# An antibody Fv against a winged helix DNA-binding protein

The target, from Sphingobium phenoxybenzoativorans: MDSISREGGDGDRRSKIFTDGEGSNLALVARRLLKESDLRGAFFGPASFSDPAWHILLDLFVAAAERKRVSVSSLCVAARVPSSTALRWIKHLTDAGLIGRTADHEDRRRFFIHIEPQAFADMAAYLARISGGTSPVTQEMAAPRQG

The starting binder: VH: EVQLVQSGPELKKPGASVKVSCKASGYNLTKHMINWVRQAPGQGLEWMGWISLKGGLLTYADDFKGRFVFSLDTSVSTAYLQISSLKAEDTAVYYCERSNKRGNWGQGTLVTVSS VL: DIQVTQSPSSLSASVGDRVTITCITSTDIYYPENWYQQKPGKVPKLLISGGYSRQPGVPSRFSGSGSGTDFTLTISSLQPEDVATYYCLQRFLLLRTFGQGTKVEIK

Predicted structure:
């Protein structure tokens, strides 16, 4: 992970402005990774390439970028493993501070899961890095405009 | 213990520039987002934006796009806020804050812009 | 962008009174909000994170509740040391918006 360049200081680091349009573009990258993971499972067997924590983070990143809420049950499906295994990973990611939960104001027994802000920023940086091949910060500035 | 120590108060004339520093101790600055927050005299808190080293990313709140520039120097674990073309309404206390569950705040830097 | 309305802007109450401060957002927010206390001349201090998690050392008389668009900070029994200005912070993805603050005073 490359560091942000400092402007007008001692270190020569470049900062990239993050916008909502860039979030939407990176969500497309995240969706592609999820599709590629499913395709890999179809070719070589899903059990050999199970990565529920990664699938959970990617799904939550997409949901956040699209301003959608994710229920626990929906997230278990997105994890692509049995529900008991998915719940264990959701707890692990929660304990690690990467995801959190919010009570549903319509039904107090229901919770929505969200990606935490630092984890969202880290995922955005990661997705930007891999989407450009060499992934210089300037490639994020060229992301397509969103309407 | 994590501490954010900011530079001392500044007295400036309109049109000048100022650079506020925020030095982190007790952790690697590259592991967190740093938020900047303004508080004009007698007024509330105003979020200005954040900068993150890990992703090479930053964001400015709408009212702070333009004359306000965030930067970082990892070699000295210091975040900076630079304000150019200072106006009287820029008179405020400027805080840095680490984006974490503990809510670590710098002590604030008073910038006074007066003719 | 999300607008936040914090109410009341100020209040005066007696020691022992129940005090309620409300923040309402213009749309459902994705993340639970934070609550901050700022005593005169001091830096802000995080009281409640994630909507309801009190920070270490914060008295149990402080509680946060709510979700969606309506969030509340409650002081169950106001004490003299609680004189301060209180702020909610709404978080939406990487964007932040403070409420305008509520100044709490003792009668």
């Amino acid at each position: 992970m490359d560091s942000i360049s400092r402007e007008g200081g001692d270190g020569d680091r470049r900062s990239k402005i993050f916008t909502d349009g860039e979030g939407s573009n990176l969500a497309l990258v995240a969706r592609r990774l999820l599709k590629e993971s499913d395709l890999r499972g179809a070719f070589f067997g899903p059990a050999s390439f199970s990565d529920p924590a990664w699938h959970i983070l990617l799904d939550l990143f997409v949901a956040a970028a699209e301003r959608k809420r994710v229920s626990v049950s929906s997230l278990c499906v997105a994890a692509r493993v049995p529900s008991s295994t998915a719940l264990r990973w959701i707890k692990h990611l929660t304990d690690a501070g990467l995801i959190g939960r919010t009570a549903d104001h319509e039904d107090r027994r229901r919770f929505f899961i969200h990606i935490e802000p630092q984890a969202f920023a880290d995922m955005a940086a990661y997705l930007a890095r891999i989407s450009g091949g060499t992934s210089p910060v300037t490639q994020e500035m060229a992301a397509p405009r969103q309407g | 213990e994590v501490q954010l120590v900011q530079s001392g108060p500044e007295l400036k004339k309109p049109g000048a520039s100022v650079k506020v520093s925020c030095k982190a101790s007790g952790y690697n600055l590259t592991k967190h987002m740093i938020n900047w927050v303004r508080q004009a005299p007698g007024q509330g808190l105003e979020w200005m934006g954040w900068i993150s080293l890990k992703g090479g990313l930053l964001t400015y709140a709408d009212d702070f796009k333009g004359r306000f520039v965030f930067s970082l120097d990892t070699s000295v674990s210091t975040a900076y806020l630079q304000i150019s073309s200072l106006k009287a309404e820029d008179t405020a206390v400027y805080y840095c804050e680490r984006s974490n569950k503990r809510g670590n705040w710098g002590q604030g830097t008073l910038v006074t812009v007066s003719s | 962008d999300i607008q936040v309305t914090q109410s009341p802007s100020s209040l005066s109450a007696s020691v022992g009174d129940r005090v309620t401060i409300t923040c309402i957002t213009s749309t459902d927010i994705y993340y639970p909000e934070n609550w901050y206390q700022q005593k005169p001349g001091k830096v802000p201090k995080l009281l409640i994170s994630g909507g309801y998690s009190r920070q270490p050392g914060v008295p149990s008389r402080f509680s946060g509740s709510g979700s969606g668009t309506d969030f509340t900070l409650t002081i169950s029994s106001l004490q003299p040391e609680d004189v301060a200005t209180y702020y909610c912070l709404q978080r939406f993805l990487l964007l932040r918006t403070f409420g305008q603050g509520t100044k709490v005073e003792i009668k």

Binder residues carry the prefix H: (heavy) or L: (light) and are numbered sequentially along each chain; target residues have no prefix. The site centres on a helix bearing P117, Q118, F120, A121 and D122. The heavy chain also meets the loop from S15 to F18, while the light chain reaches A64, R67 and the strands carrying T102 and H114.

Every structure and outcome here is a computed estimate, not a measurement. Each variant is made from, and compared with, the template, the best design so far.

## CDR-H2 and CDR-L3

Would L to R at position H:57, L to V at H:58 and R to Y at L:96 disrupt binding? Yes, binding is predicted to suffer. In the template, H:L57 rests against K16 and A124, H:L58 touches S15 and I17 while pairing its backbone with K16 and F18, and L:R96 grazes P117. The variant cannot be placed reliably. Arginine beside K16 may be unwelcome, but no edit can be blamed individually.

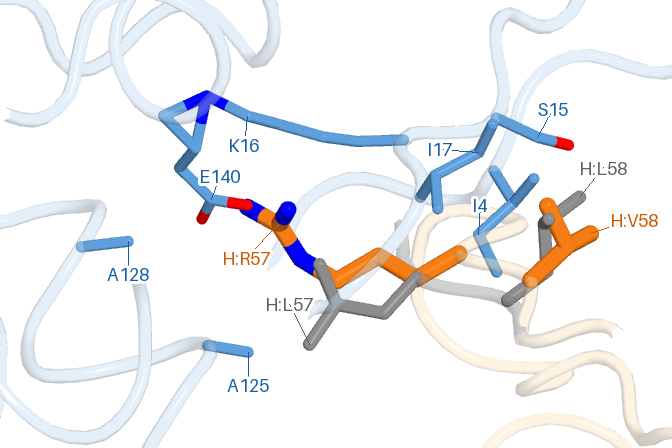
L to R at H:57 and L to V at H:58 near S15, K16 and I17, laid onto the template's pose, with old side chains gray, new ones orange and target residues blue. Throughout, dashed lines are the polar contacts of just the one model drawn; only those that persist from model to model count as bonds in the text.

Does F to G at position L:92 weaken or strengthen the association? Neither, in the prediction. Packing against R67 disappears, but the binder shifts and gains contacts with K16, I17 and R69, which may compensate. The template stays.

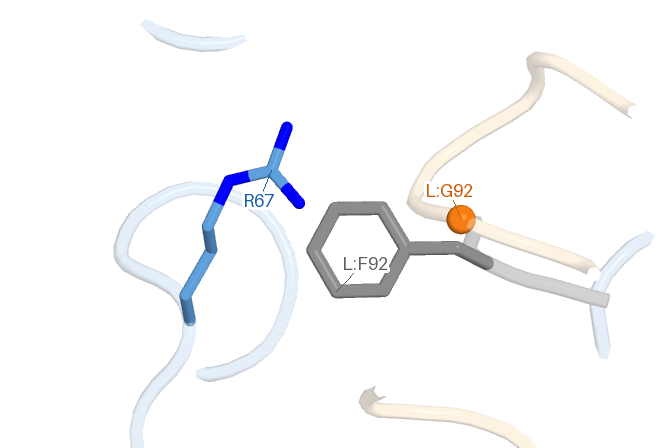
F to G at L:92, beside R67.

Would swapping the template for the variant with L to A at position L:94 improve our hit? No, it is a predicted setback. The leucine nestles among F18, P117, F120 and A121, and with alanine no dependable pose emerges. A methyl group is probably too small to fill this hydrophobic hollow.

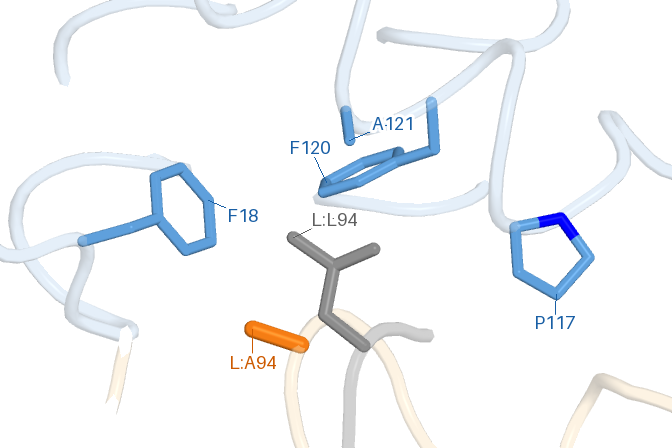
L to A at L:94, among F18, P117, F120 and A121.

How would G to A at position H:55, with R to F at L:96, change engagement? It strengthens modelled engagement. Glycine only brushes A125, whereas alanine packs against A121; arginine only brushes P117, whereas phenylalanine settles onto it. Both add nonpolar contact with a nonpolar stretch of helix, a plausible source of their joint gain. This variant becomes the template.

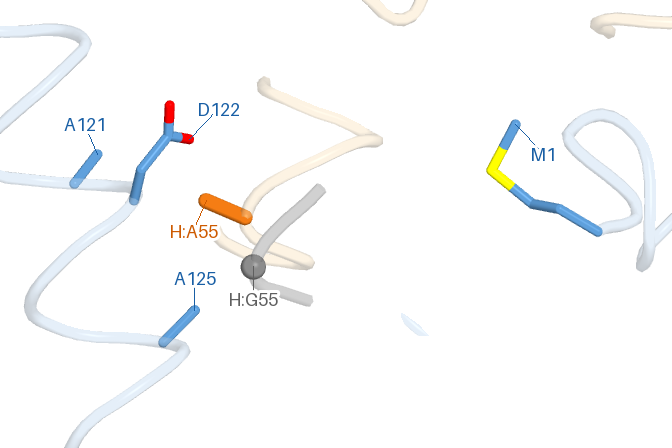
G to A at H:55, near A121, D122 and A125.

## The light-chain face and the heavy-chain edge

True or false: the variant with Y to Q at position L:30 and P to H at L:32 binds less tightly than the template. True, it is predicted to bind far less tightly. The tyrosine lies against A64, K68 and H114, and the proline against T102 and H114. The variant's position on the target is uncertain. Losing aromatic packing or crowding the strands could each be responsible.

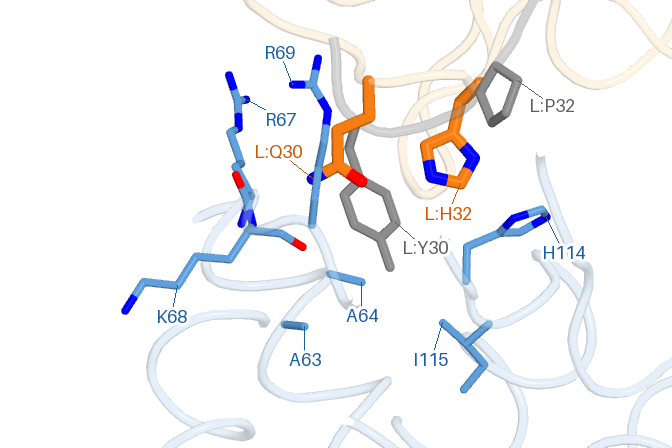
Y to Q at L:30 and P to H at L:32, near A64, K68 and H114.

Would G to H at position L:50 disrupt binding? No, computed binding looks undisturbed. Glycine makes no lasting contact, while histidine hydrogen-bonds to E116. The bond may only repay the cost of taking both groups out of water. The edit is not kept.

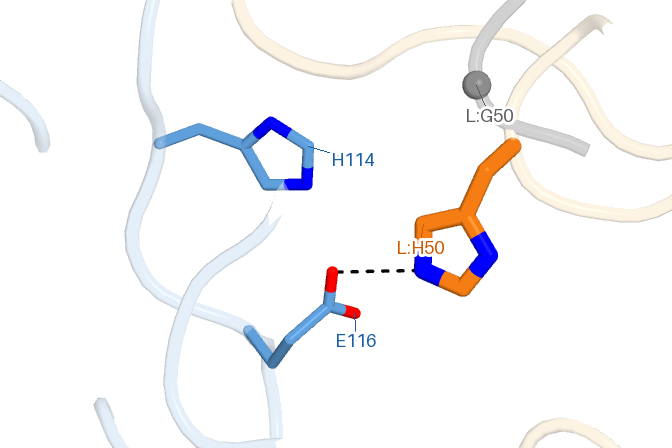
G to H at L:50, near H114 and E116.

Does K to R at position H:31 weaken or strengthen the association? It is expected to do neither. Both side chains are long and positive, and both residues merely skim Q118, so little changes and the template stands.

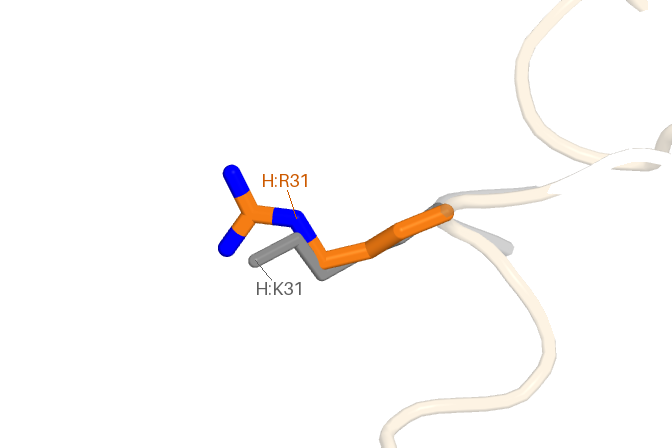
K to R at H:31, with no target residue close enough to draw.

Would adopting L to I at position H:53 and Y to L at L:31 improve our hit? No, the predicted change is lateral. H:53 trades a faint touch on R6 for one on S15. At L:31, leucine gives up the tyrosine's hydrogen bond to the I115 backbone but keeps H114 and adds P117, while H:L57 gains A121. Packing may offset the lost bond. Neither edit is kept.

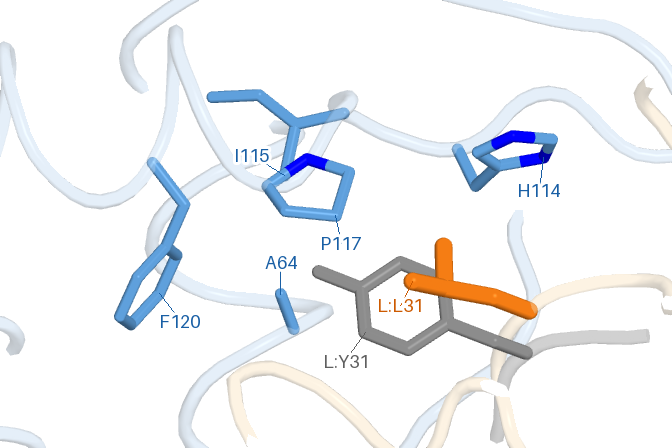
Y to L at L:31, near H114, I115 and P117.

How would P to G at position L:32, with Y to F at L:52, change engagement? It leaves predicted engagement about the same. Glycine loses the proline's hold on T102 and H114, while phenylalanine turns glancing contact into packing on T102, A103 and H105. As the binder shifts, L:Y30 exchanges H114 for R69. Gains and losses seem to cancel, and the template stays.

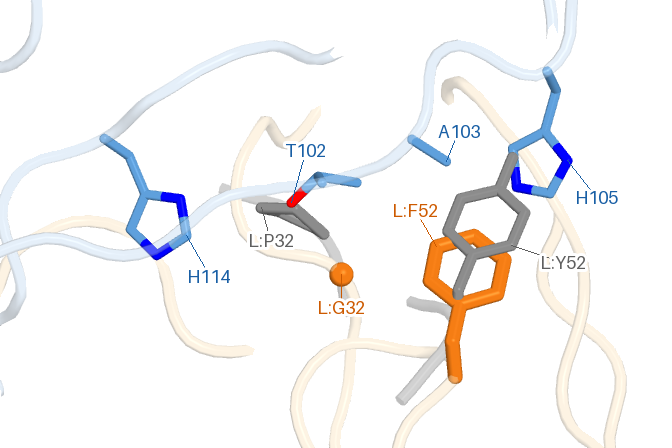
Y to F at L:52 and P to G at L:32, near T102, A103, H105 and H114.

True or false: the variant with F to N at position L:92 binds less tightly. False; modelled binding is roughly equal. Asparagine scarcely reaches R67, where the ring packed. In the shifted pose, L:Y52 gains T102, but L:D28 loses its salt bridge to R69 and L:P32 leaves H114. As with glycine, the ring appears dispensable. The template is unchanged.

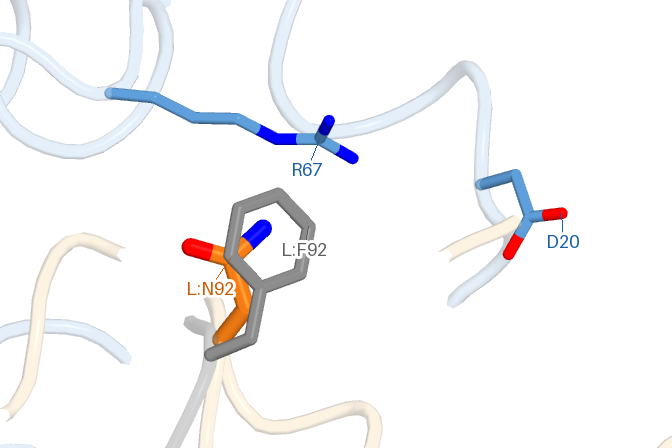
F to N at L:92, near D20 and R67.

## Around Q118, A121 and D122

Would M to F at position H:33 disrupt binding? No, it enhances predicted binding. Phenylalanine keeps the methionine's packing on P117 and Q118 and its backbone hydrogen bond to Q118, and extends to A121. The pose adjusts, bringing H:L57 onto A121 too. A broad, rigid ring probably covers this helix face better than a flexible chain. This is the new template.

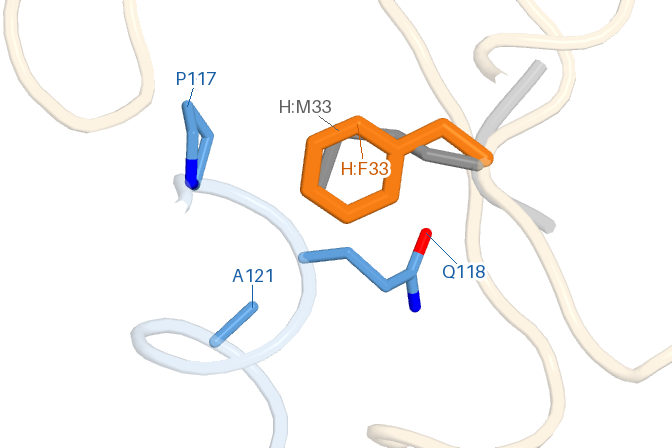
M to F at H:33, against P117, Q118 and A121.

Does S to Y at position H:52, with F to Y at L:92, weaken or strengthen the association? It is predicted to strengthen it. Serine hardly reaches S15 and Q118, whereas H:Y52 packs along Q118, A121 and D122 and hydrogen-bonds to Q118 and D122. L:Y92 retains the packing on R67 and adds a hydrogen bond. The binder shifts, and H:F33 loses its backbone bond to Q118. Tyrosine's ring and hydroxyl suit such partly polar surfaces, though the edits are not tested separately. Both are carried forward.

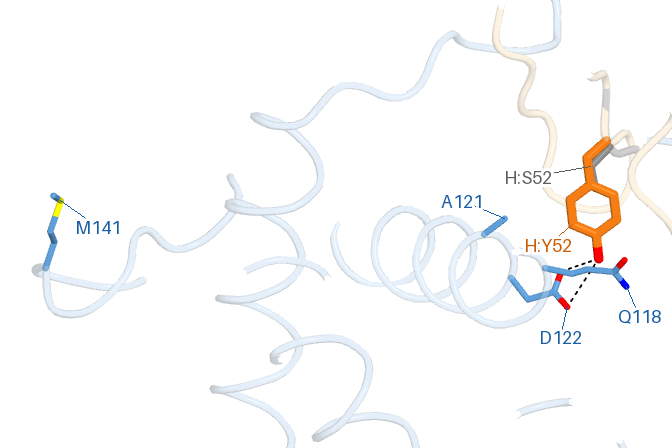
S to Y at H:52, near Q118, A121 and D122.

Would swapping in Y to F at position L:31 improve our hit? No, it is computed to be a sideways step. Without the hydroxyl, the ring stays on H114 but loses P117 and the bond to the I115 backbone. Q118 regains its bond with H:F33 and loses that with H:Y52. As with leucine, the I115 bond seems optional. The template stays.

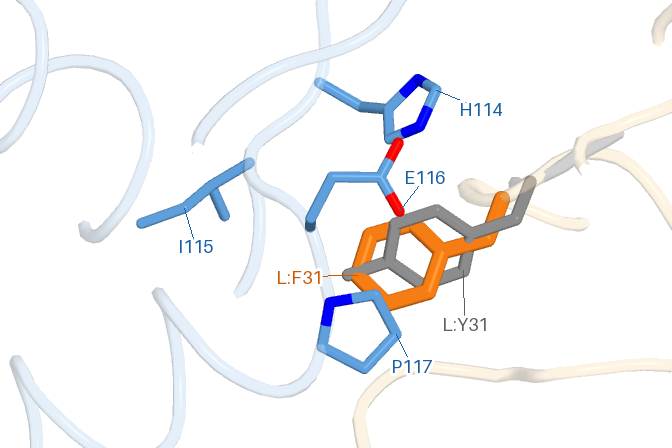
Y to F at L:31, near H114, I115 and P117.

How would K to Y at position H:31 change engagement? Expected engagement is essentially unchanged. Both residues hydrogen-bond to Q118 through their backbone, which may explain why the side chain matters so little. The edit is dropped.

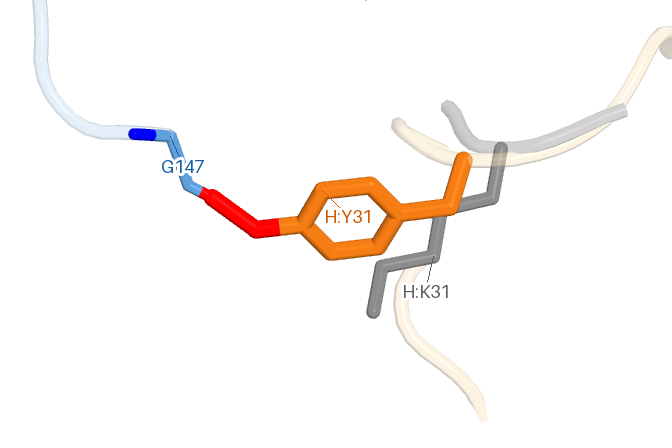
K to Y at H:31, near G147.

True or false: the variant with K to R at position H:54, L to M at H:57 and R to Y at H:102 binds less tightly. False; it is predicted to bind more tightly. Arginine preserves the salt bridge to D122, methionine keeps F18 and A121 but releases K16, and H:102 has no stable contact before or after. The binder shifts: H:S99 bonds to Q118, the L:D28 backbone bonds to R69 and L:I29 packs on R67, while L:P32 leaves T102. The edited residues' own contacts do not explain the gain; the new seating might. All three edits enter the template.

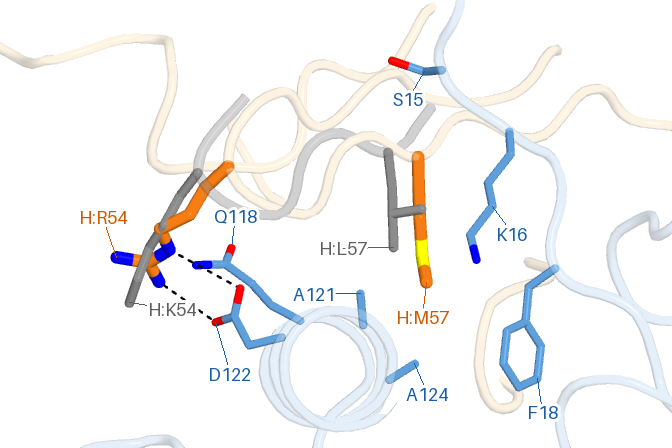
L to M at H:57 and K to R at H:54, near K16, F18, A121 and D122.

Would Y to W at position H:52 and F to G at L:96 disrupt binding? Yes, severely, according to the prediction. Tryptophan holds D122 but loses the tyrosine's contacts with Q118 and A121, and glycine abandons P117. The pose moves: L:Y30 gains H114, but H:F33 leaves A121 and backbone bonds to D12 and R69 break. Uncovering the helix is a likely cause, with either edit possibly contributing. The template stays.

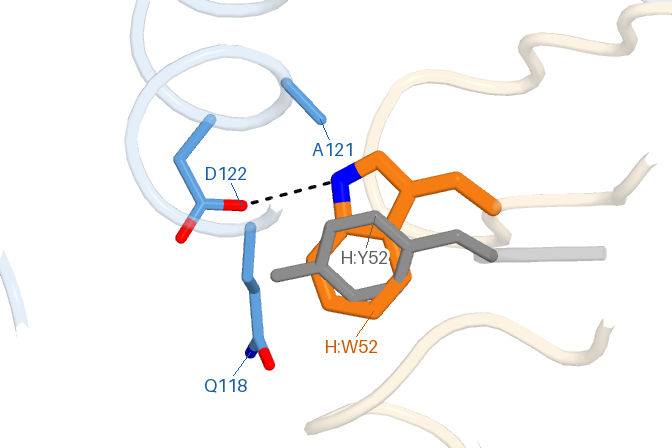
Y to W at H:52, near Q118, A121 and D122.

## The whole interface

The best design is the last template. It carries H:F33, H:Y52, H:R54, H:A55, H:M57, H:Y102, L:Y92 and L:F96, and is predicted to bind far better than the starting binder, with a confidently modelled interface.

Its sequence: VH: EVQLVQSGPELKKPGASVKVSCKASGYNLTKHFINWVRQAPGQGLEWMGWIYLRAGMLTYADDFKGRFVFSLDTSVSTAYLQISSLKAEDTAVYYCERSNKYGNWGQGTLVTVSS VL: DIQVTQSPSSLSASVGDRVTITCITSTDIYYPENWYQQKPGKVPKLLISGGYSRQPGVPSRFSGSGSGTDFTLTISSLQPEDVATYYCLQRYLLLFTFGQGTKVEIK

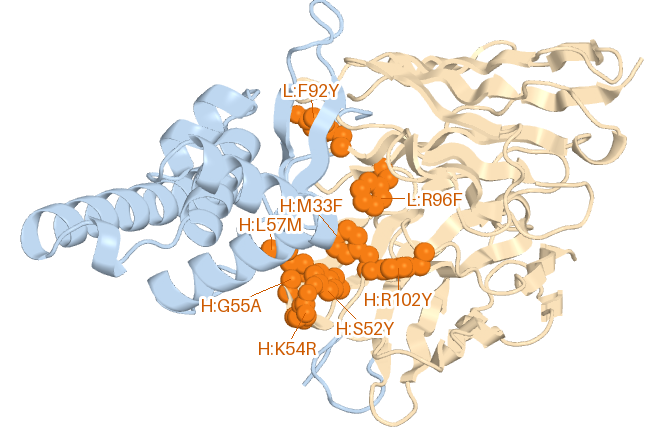
The final complex, with the target pale blue, the binder pale orange and side chains that differ from the start as orange spheres.

The predictions favor close coverage of the helix from P117 to D122. That means phenylalanine at H:33 and a full-sized hydrophobic residue, here leucine, at L:94 against F18 and F120. With support only from combined edits, they also favor phenylalanine at L:96 on P117, alanine at H:55 on A121, and tyrosine at H:52 bridging Q118 and D122. A positive residue at H:54 pairs with D122, while nonpolar H:57 and H:58 accompany CDR-H2's backbone pairing with K16. On the other flank, L:Y30 packs against R69, T102 and F112.

H:31, L:31, L:50 and L:92 tolerate the replacements tried. The predictions argue against shrinking L:94, and against three combinations: glutamine at L:30 with histidine at L:32; tryptophan at H:52 with glycine at L:96; and arginine at H:57 with valine at H:58 and tyrosine at L:96.